Interviewer: What surface does the binder cover on our target, tubulin-specific chaperone A from Hymenostomatida?

The target sequence is: MDPVLKQLKIKSGAVKRLQKEYVCYQLEEQKQKEKLEQMKQQGVDDYEIKKMTEFLEETQAVFPGCRTRLQDTLNEFTSWMNENGDNLAIKDTQEKTEAEDIIQQATQFLEQLNALN

The starting minibinder, 63 residues long, is: SDEVPGETPEERLERRTRLGVRAFIGMSRIVLEEAEEDPSMTREEAEQLIREAYQEMIGYIFQ

Predicted complex (target, then binder):
């Protein structure tokens, strides 16, 4: 495999995995919020509600780090793509097309997260 | 960034350890699922990605 094509796959994969990680935490947070609301409606003991609230807060604590890693990795890959995207090993490949889609999806994802702040 | 007011150094380490381990397990699962679904990903590549996730965890815990 050509070294430039290998780097393309490595870098695009890293962005994709970091976005998937963030989405996984969002899904966990949503389940925990739903469970907490259910517990409150059912009149569950205050101690159990406090424990579930702390669990939810622990999940929420991972987002800033994960967001920063995703943004930094996306920026680095976008810069790499600007410098290398016309290399003959990648310019007309399906891998480049998929990488551009990964960049677009991660960019839109981060814009949505930024708008919520 | 992830500062907690009044947190002792020991409490900070414990919290970062829990968060770091959780992130490592999560990324390892993502990598292993990708390795099962993508025939072009070798075992050696998946192992390297998991080692990198481990290094990221260690760096986070002790920064």
């Amino acid at each position: 495999m050509d070294p430039v094509l290998k780097q393309l796959k490595i870098k695009s994969g890293a962005v994709k995995r970091l976005q998937k990680e963030y989405v996984c935490y969002q899904l966990e947070e949503q389940k925990q919020k739903e469970k907490l609301e259910q517990m409150k409606q059912q009149g569950v003991d205050d101690y159990e509600i406090k424990k579930m609230t702390e669990f939810l807060e622990e999940t929420q604590a991972v987002f800033p780090g994960c967001r920063t890693r995703l943004q930094d990795t996306l920026n680095e890959f976008t810069s790499w793509m600007n410098e290398n995207g016309d290399n003959l090993a990648i310019k007309d490949t399906q891998e480049k097309t998929e990488a551009e889609d990964i960049i677009q999806q991660a960019t839109q994802f981060l814009e949505q997260l930024n708008a919520l702040n | 960034s992830d500062e907690v007011p009044g947190e002792t150094p020991e409490e900070r380490l414990e919290r970062r350890t829990r968060l770091g381990v959780r992130a490592f397990i999560g990324m390892s699962r993502i990598v292993l699922e990708e390795a099962e679904e993508d025939p072009s990903m070798t075992r050696e590549e998946a192992e390297q990605l998991i080692r990198e996730a481990y290094q990221e965890m260690i760096g986070y815990i002790f920064q």

Designer: It covers a helical surface rich in charge, with the target's R17 and K20 toward one end, E28 and E58 toward the other, and E21, C24, Y25 and V62 in between. Every structure and binding outcome here is computed, not measured.

The binder's first helix makes most of the contacts. Its R18 and R22 form salt bridges with target E58 and E28, and its E33 and E34 with target K20 and R17.

Interviewer: Does A to F at position 53 weaken binding?

Designer: Yes, predicted binding falls sharply. Binder A53, in the second helix, has no stable contact with the target, and with phenylalanine there the binder cannot be placed reliably. The contacts don't explain the loss.

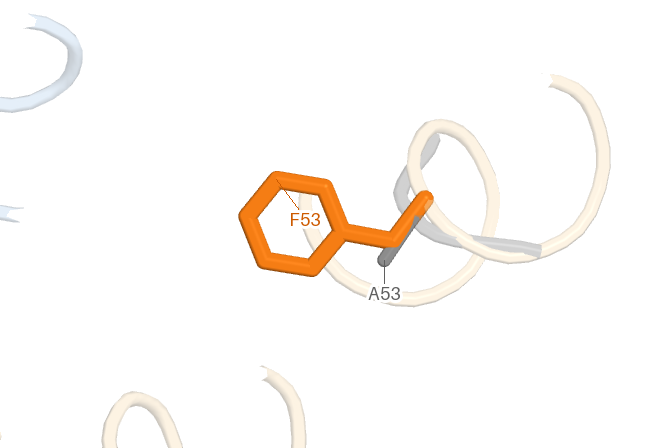
A to F at position 53, overlaid on the earlier pose with no target residue near enough to draw; close-ups show old side chains in gray, new ones in orange and target residues in blue. Dashes in these pictures mark polar contacts in a single prediction; the description keeps to bonds found in a majority of the models.

Interviewer: V to E at position 31, with E to Q at position 56: good idea or bad idea for binding?

Designer: Bad idea; modelled binding drops a long way. Binder V31 in the first helix grazes target R17, and binder E56 in the second grazes target R69. The variant has no trustworthy pose, and I can't separate the two mutations.

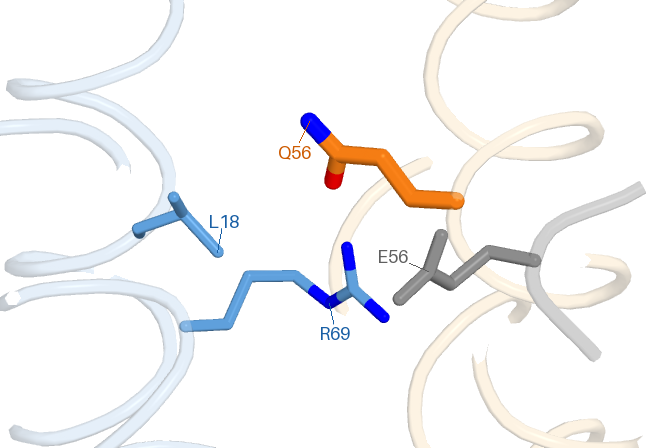
E to Q at position 56, with target L18 and R69.

Interviewer: Is the variant with V to W at position 31 a stronger binder than the running best?

Designer: No, it is predicted to be far weaker. Valine only brushes target R17, yet tryptophan leaves the docking uncertain. Perhaps there is no room for so large a ring.

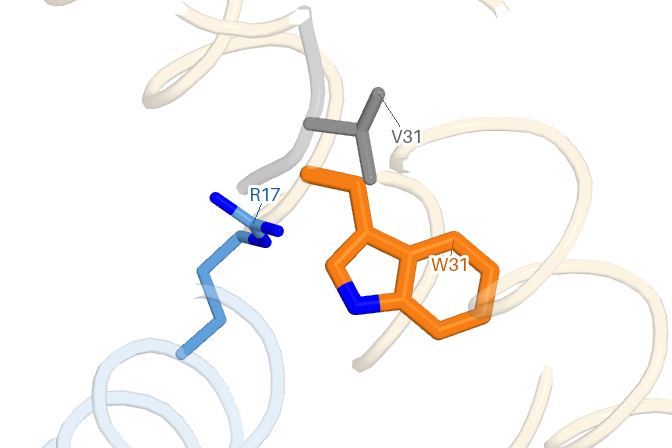
V to W at position 31, with target R17.

Interviewer: Would I to R at position 30, plus E to P at position 56, make the binder better?

Designer: Probably not; it looks much worse in the prediction, with no dependable placement. Binder I30 rests against target R17, K20 and E21. Arginine would bring positive charge near two basic residues, while proline could disrupt the second helix. Either might be responsible.

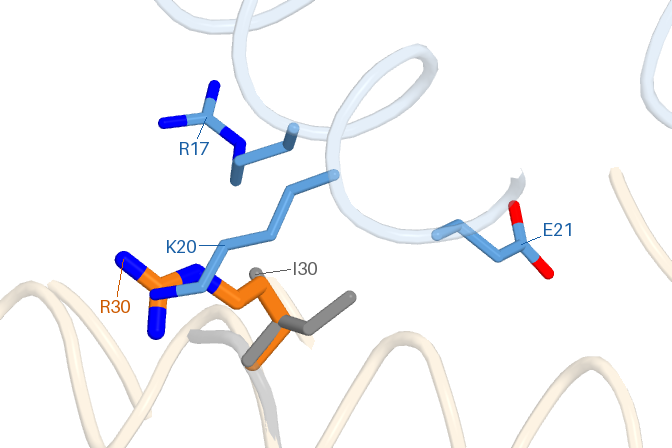
I to R at position 30, overlaid on the earlier pose, with target R17, K20 and E21.

Interviewer: Any binding benefit from E to M at position 33 and L to Q at position 49?

Designer: None. The pair is a large predicted liability, and no clear pose emerges. Methionine cannot replace binder E33's salt bridge with target K20, and glutamine is more polar than binder L49, which leans on target R17 from the second helix. Both changes could matter.

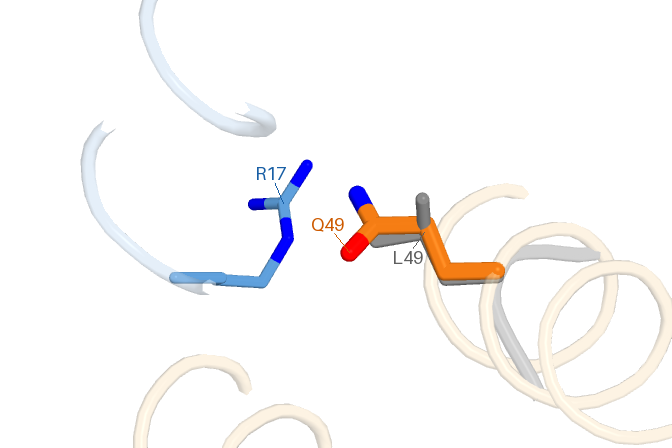
L to Q at position 49, overlaid on the earlier pose, with target R17.

Interviewer: I only have budget for variants that improve binding. Does R to M at position 22, with M to Y at position 27, qualify?

Designer: It doesn't; computed binding goes down steeply. Binder position 22 trades its salt bridge with target E28 and hydrogen bond to T59 for a backbone hydrogen bond to Y25 and packing against E58 and V62. Binder Y27 keeps methionine's contacts with target R17, L18 and E21, adding a hydrogen bond to R17. The new contacts apparently don't compensate, though the ring's bulk could also hurt.

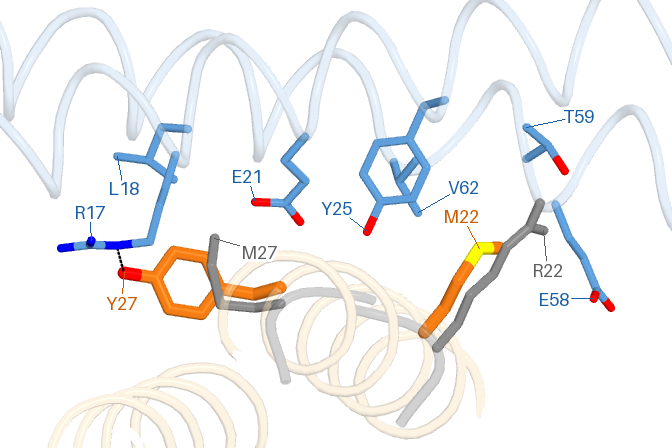
R to M at position 22 and M to Y at position 27, with target R17, L18, E21, Y25, E58, T59 and V62.

Interviewer: Does A to L at position 23 weaken binding?

Designer: No, it strengthens predicted binding, and this variant becomes the running best. Alanine, in the first helix, scarcely reaches target E21 and Y25, whereas leucine settles against Y25 and V62, plausibly covering a hydrophobic patch. Binder R22 also gains packing and a backbone hydrogen bond with target Y25, while binder L19 loses contact with target A61.

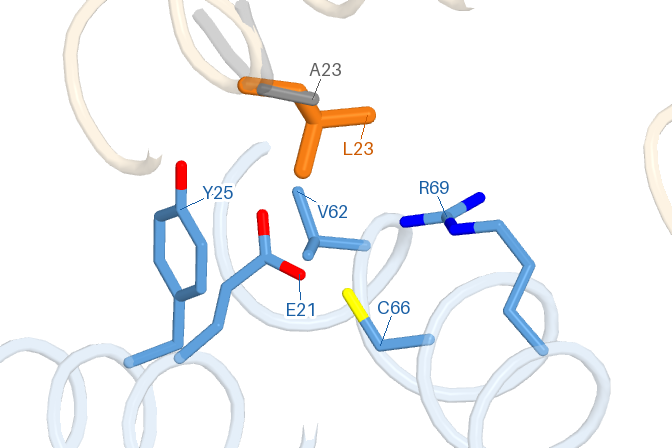
A to L at position 23, with target E21, Y25, V62, C66 and R69.

Interviewer: V to I at position 31 and E to A at position 34: good idea or bad?

Designer: Bad; expected affinity drops heavily, and the pose becomes unreliable. Alanine cannot make binder E34's salt bridge with target R17, and isoleucine enlarges a side chain that just skims the same arginine. I suspect the bridge, but this round doesn't isolate it.

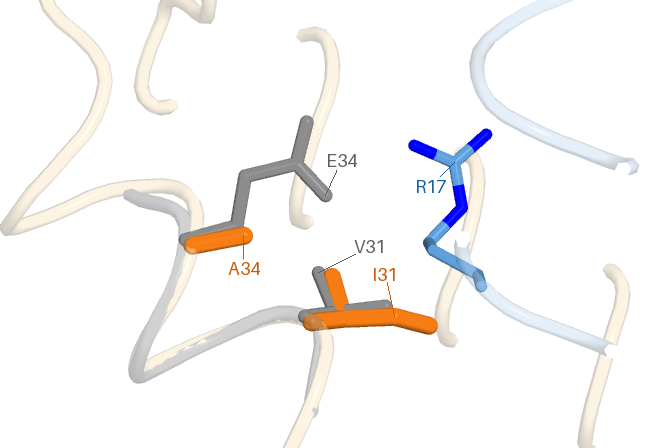
V to I at position 31 and E to A at position 34, overlaid on the earlier pose, with target R17.

Interviewer: With L to R at position 19 and A to F at position 53, is the variant stronger than the running best?

Designer: Yes, it is modelled as stronger, and both mutations carry forward. Binder R19 lies against target V62 as leucine does, and binder F53 makes no lasting target contact, so the contacts leave the gain unexplained. Arginine may suit the nearby target E58. F53 alone is very harmful in the starting design, so its effect seems to depend on context.

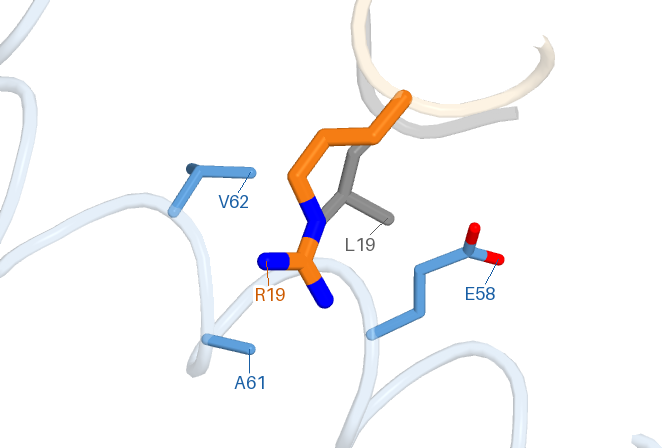
L to R at position 19, with target E58, A61 and V62.

Interviewer: Would G to L at position 26 and S to V at position 28 improve the binder?

Designer: Probably not; predicted binding looks far worse. Neither original residue, both in the first helix, holds a contact with the target. Leucine now reaches target E21, C24 and Y25, while valine stays out of contact. Touching more of the target is no guarantee of improvement.

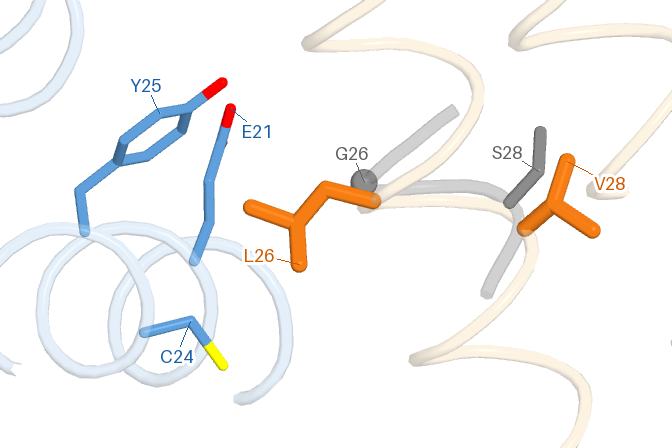
G to L at position 26 and S to V at position 28, with target E21, C24 and Y25.

Interviewer: Any benefit from G to L at position 26 alone?

Designer: None. It is a predicted liability, though smaller than the pair, which suggests V28 adds harm. Leucine again meets target E21, C24 and Y25 where glycine has no regular contact, and it may crowd the interface in this design.

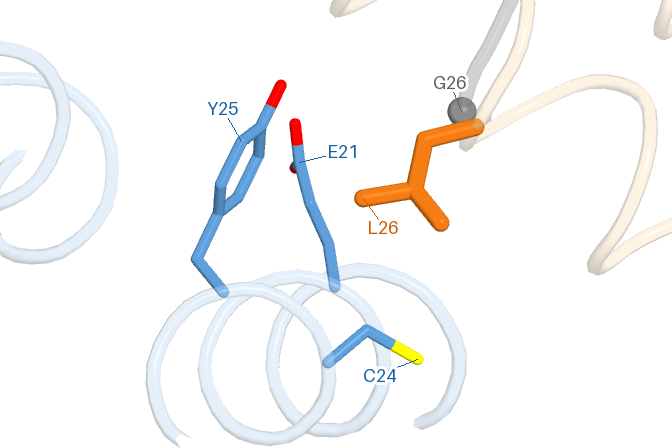
G to L at position 26, with target E21, C24 and Y25.

Interviewer: Does R to A at position 18, with E to I at position 34, earn a place in my budget?

Designer: It doesn't; computed binding falls greatly and the binder docks differently. The salt bridges to target E58 and R17 both disappear. Binder A18 has no consistent partner, and I34 only grazes target C24 and L27. Those bridges may keep the helix aligned, though their separate contributions are unknown.

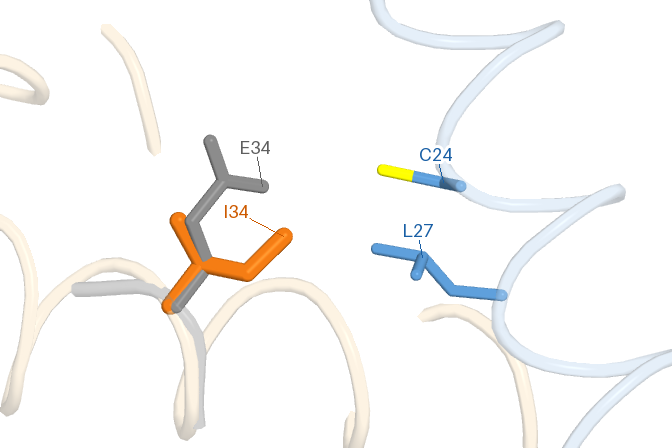
E to I at position 34, with the old binder overlaid on the new pose, and target C24 and L27.

Interviewer: Does L to R at position 23, together with G to L at position 26, weaken binding?

Designer: No, the prediction is stronger binding, and both join the running best. Binder position 23 gives up target Y25 and V62 to lie along E21 and R69, forming a salt bridge with E21 despite R69's nearby positive charge. Binder L26 covers target E21, C24 and Y25, while binder R19 and R22 lose their packing against target V62 and Y25, respectively.

Since L26 hurts beside L23, the two leucines may compete for space around target Y25, which arginine could relieve. R23 is not tried without L26.

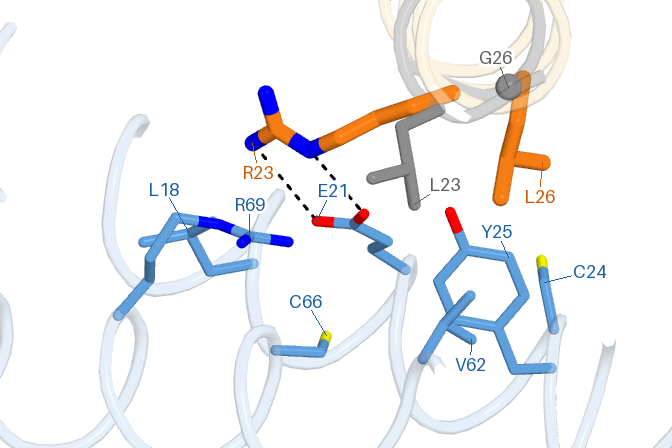
L to R at position 23 and G to L at position 26, with target E21, C24, Y25, V62 and R69.

Interviewer: I to S at position 30: good idea or bad idea?

Designer: Bad idea; modelled binding plunges. Isoleucine sits against target R17, K20 and E21, but serine hardly reaches the first two. Binder R18 also loses its bridge to target E58, although binder R19 regains target V62. Charged side chains have hydrocarbon stems, which probably favor a nonpolar partner here.

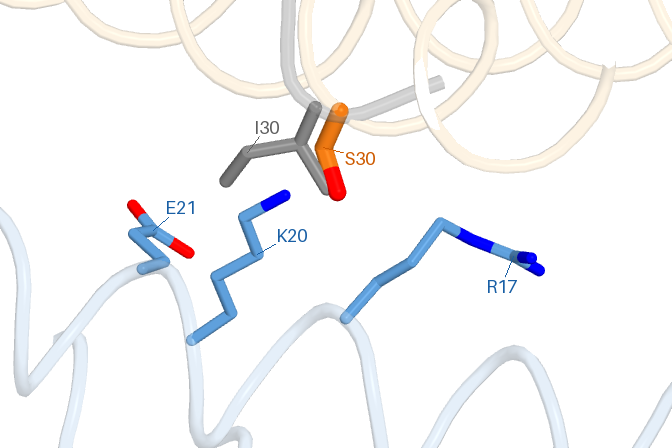
I to S at position 30, with target R17, K20 and E21.

Interviewer: Is the variant with R to I at position 23 and L to R at position 26 stronger than the running best?

Designer: No, it is predicted to be about equivalent, so it isn't kept. Binder I23 loses the bridge to target E21 and only brushes E21, Y25 and R69. Binder R26 retains target C24 and Y25 and bridges to E28, while binder R19 picks up target V62. One salt bridge may offset the other.

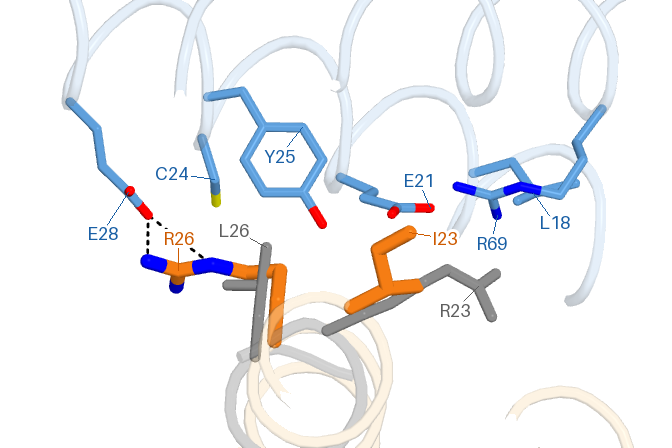
R to I at position 23 and L to R at position 26, with target E21, C24, Y25, E28 and R69.

Interviewer: Would M to L at position 41 make the binder better?

Designer: Probably not; computed binding looks essentially unchanged, and methionine stays. This binder loop residue just skims target R17, and leucine has no persistent contact, so there seems little to lose.

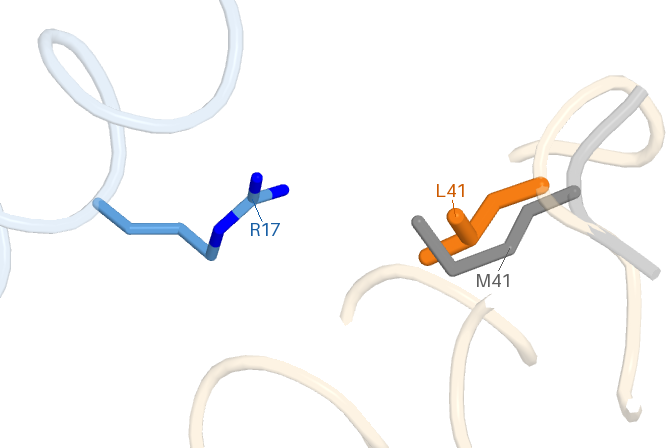
M to L at position 41, with target R17.

Interviewer: Any binding benefit from L to F at position 26?

Designer: None; expected binding is weaker. Phenylalanine keeps target Y25 but exchanges E21 and C24 for E28, and binder R19 again meets target V62. The rigid ring may fit this spot less well than branched leucine.

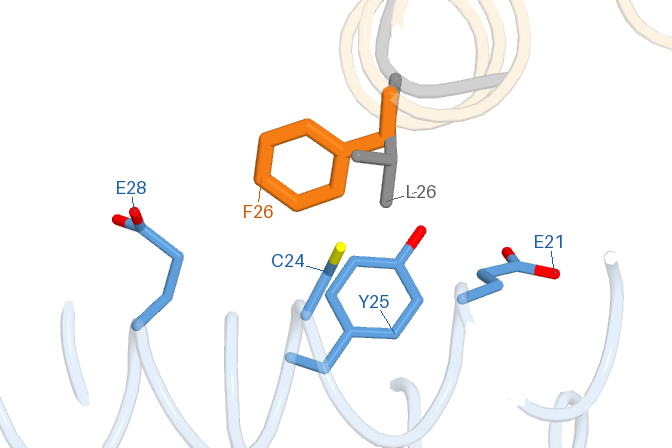
L to F at position 26, with target E21, C24, Y25 and E28.

Interviewer: On my budget, does E to Q at position 33, with E to K at position 34, qualify?

Designer: It doesn't; predicted binding goes far down and the pose changes. The bridges to target K20 and R17 are gone, with binder Q33 grazing target K31 and binder K34 resting on target C24. Removing one negative charge and reversing another probably makes this stretch a poor match for the basic patch.

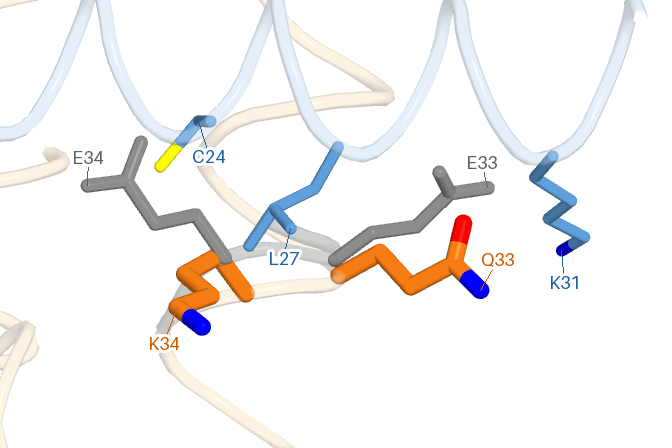
E to Q at position 33 and E to K at position 34, with the old binder overlaid on the new pose, and target C24, L27 and K31.

Interviewer: Which design is best overall?

Designer: The one with L to R at position 19, A to R at position 23, G to L at position 26 and A to F at position 53. It is predicted to bind far better than the start, with a confidently modelled interface in which binder R19 joins R18 in bridging to target E58.

Its sequence is: SDEVPGETPEERLERRTRRGVRRFILMSRIVLEEAEEDPSMTREEAEQLIREFYQEMIGYIFQ

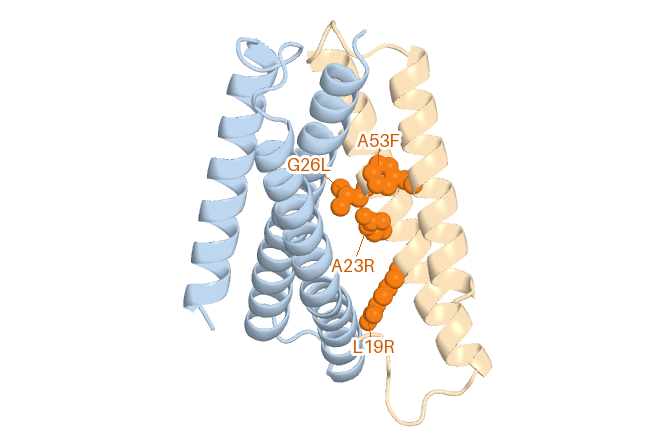
The whole final complex, with the target pale blue, the binder pale orange and side chains that differ from the start as orange spheres.

Interviewer: So what does this target want from a binder?

Designer: The predictions favor a helix with complementary charges at its ends: arginines at binder positions 18 and 19 facing target E58, and glutamates at 33 and 34 facing target K20 and R17. Binder R22 hydrogen bonds to target T59, while nonpolar M27 and L49 rest on target R17. Support for these comes from contacts and paired mutations. The evidence for hydrophobic I30 is more direct.

In the middle, they favor choosing binder positions 23 and 26 together, with one arginine reaching a target glutamate and one aliphatic residue. R23 with L26 fares about as well as I23 with R26.

They disfavor stripping the end charges, serine at binder position 30, tryptophan at 31, phenylalanine at 26, and leucines at both 23 and 26.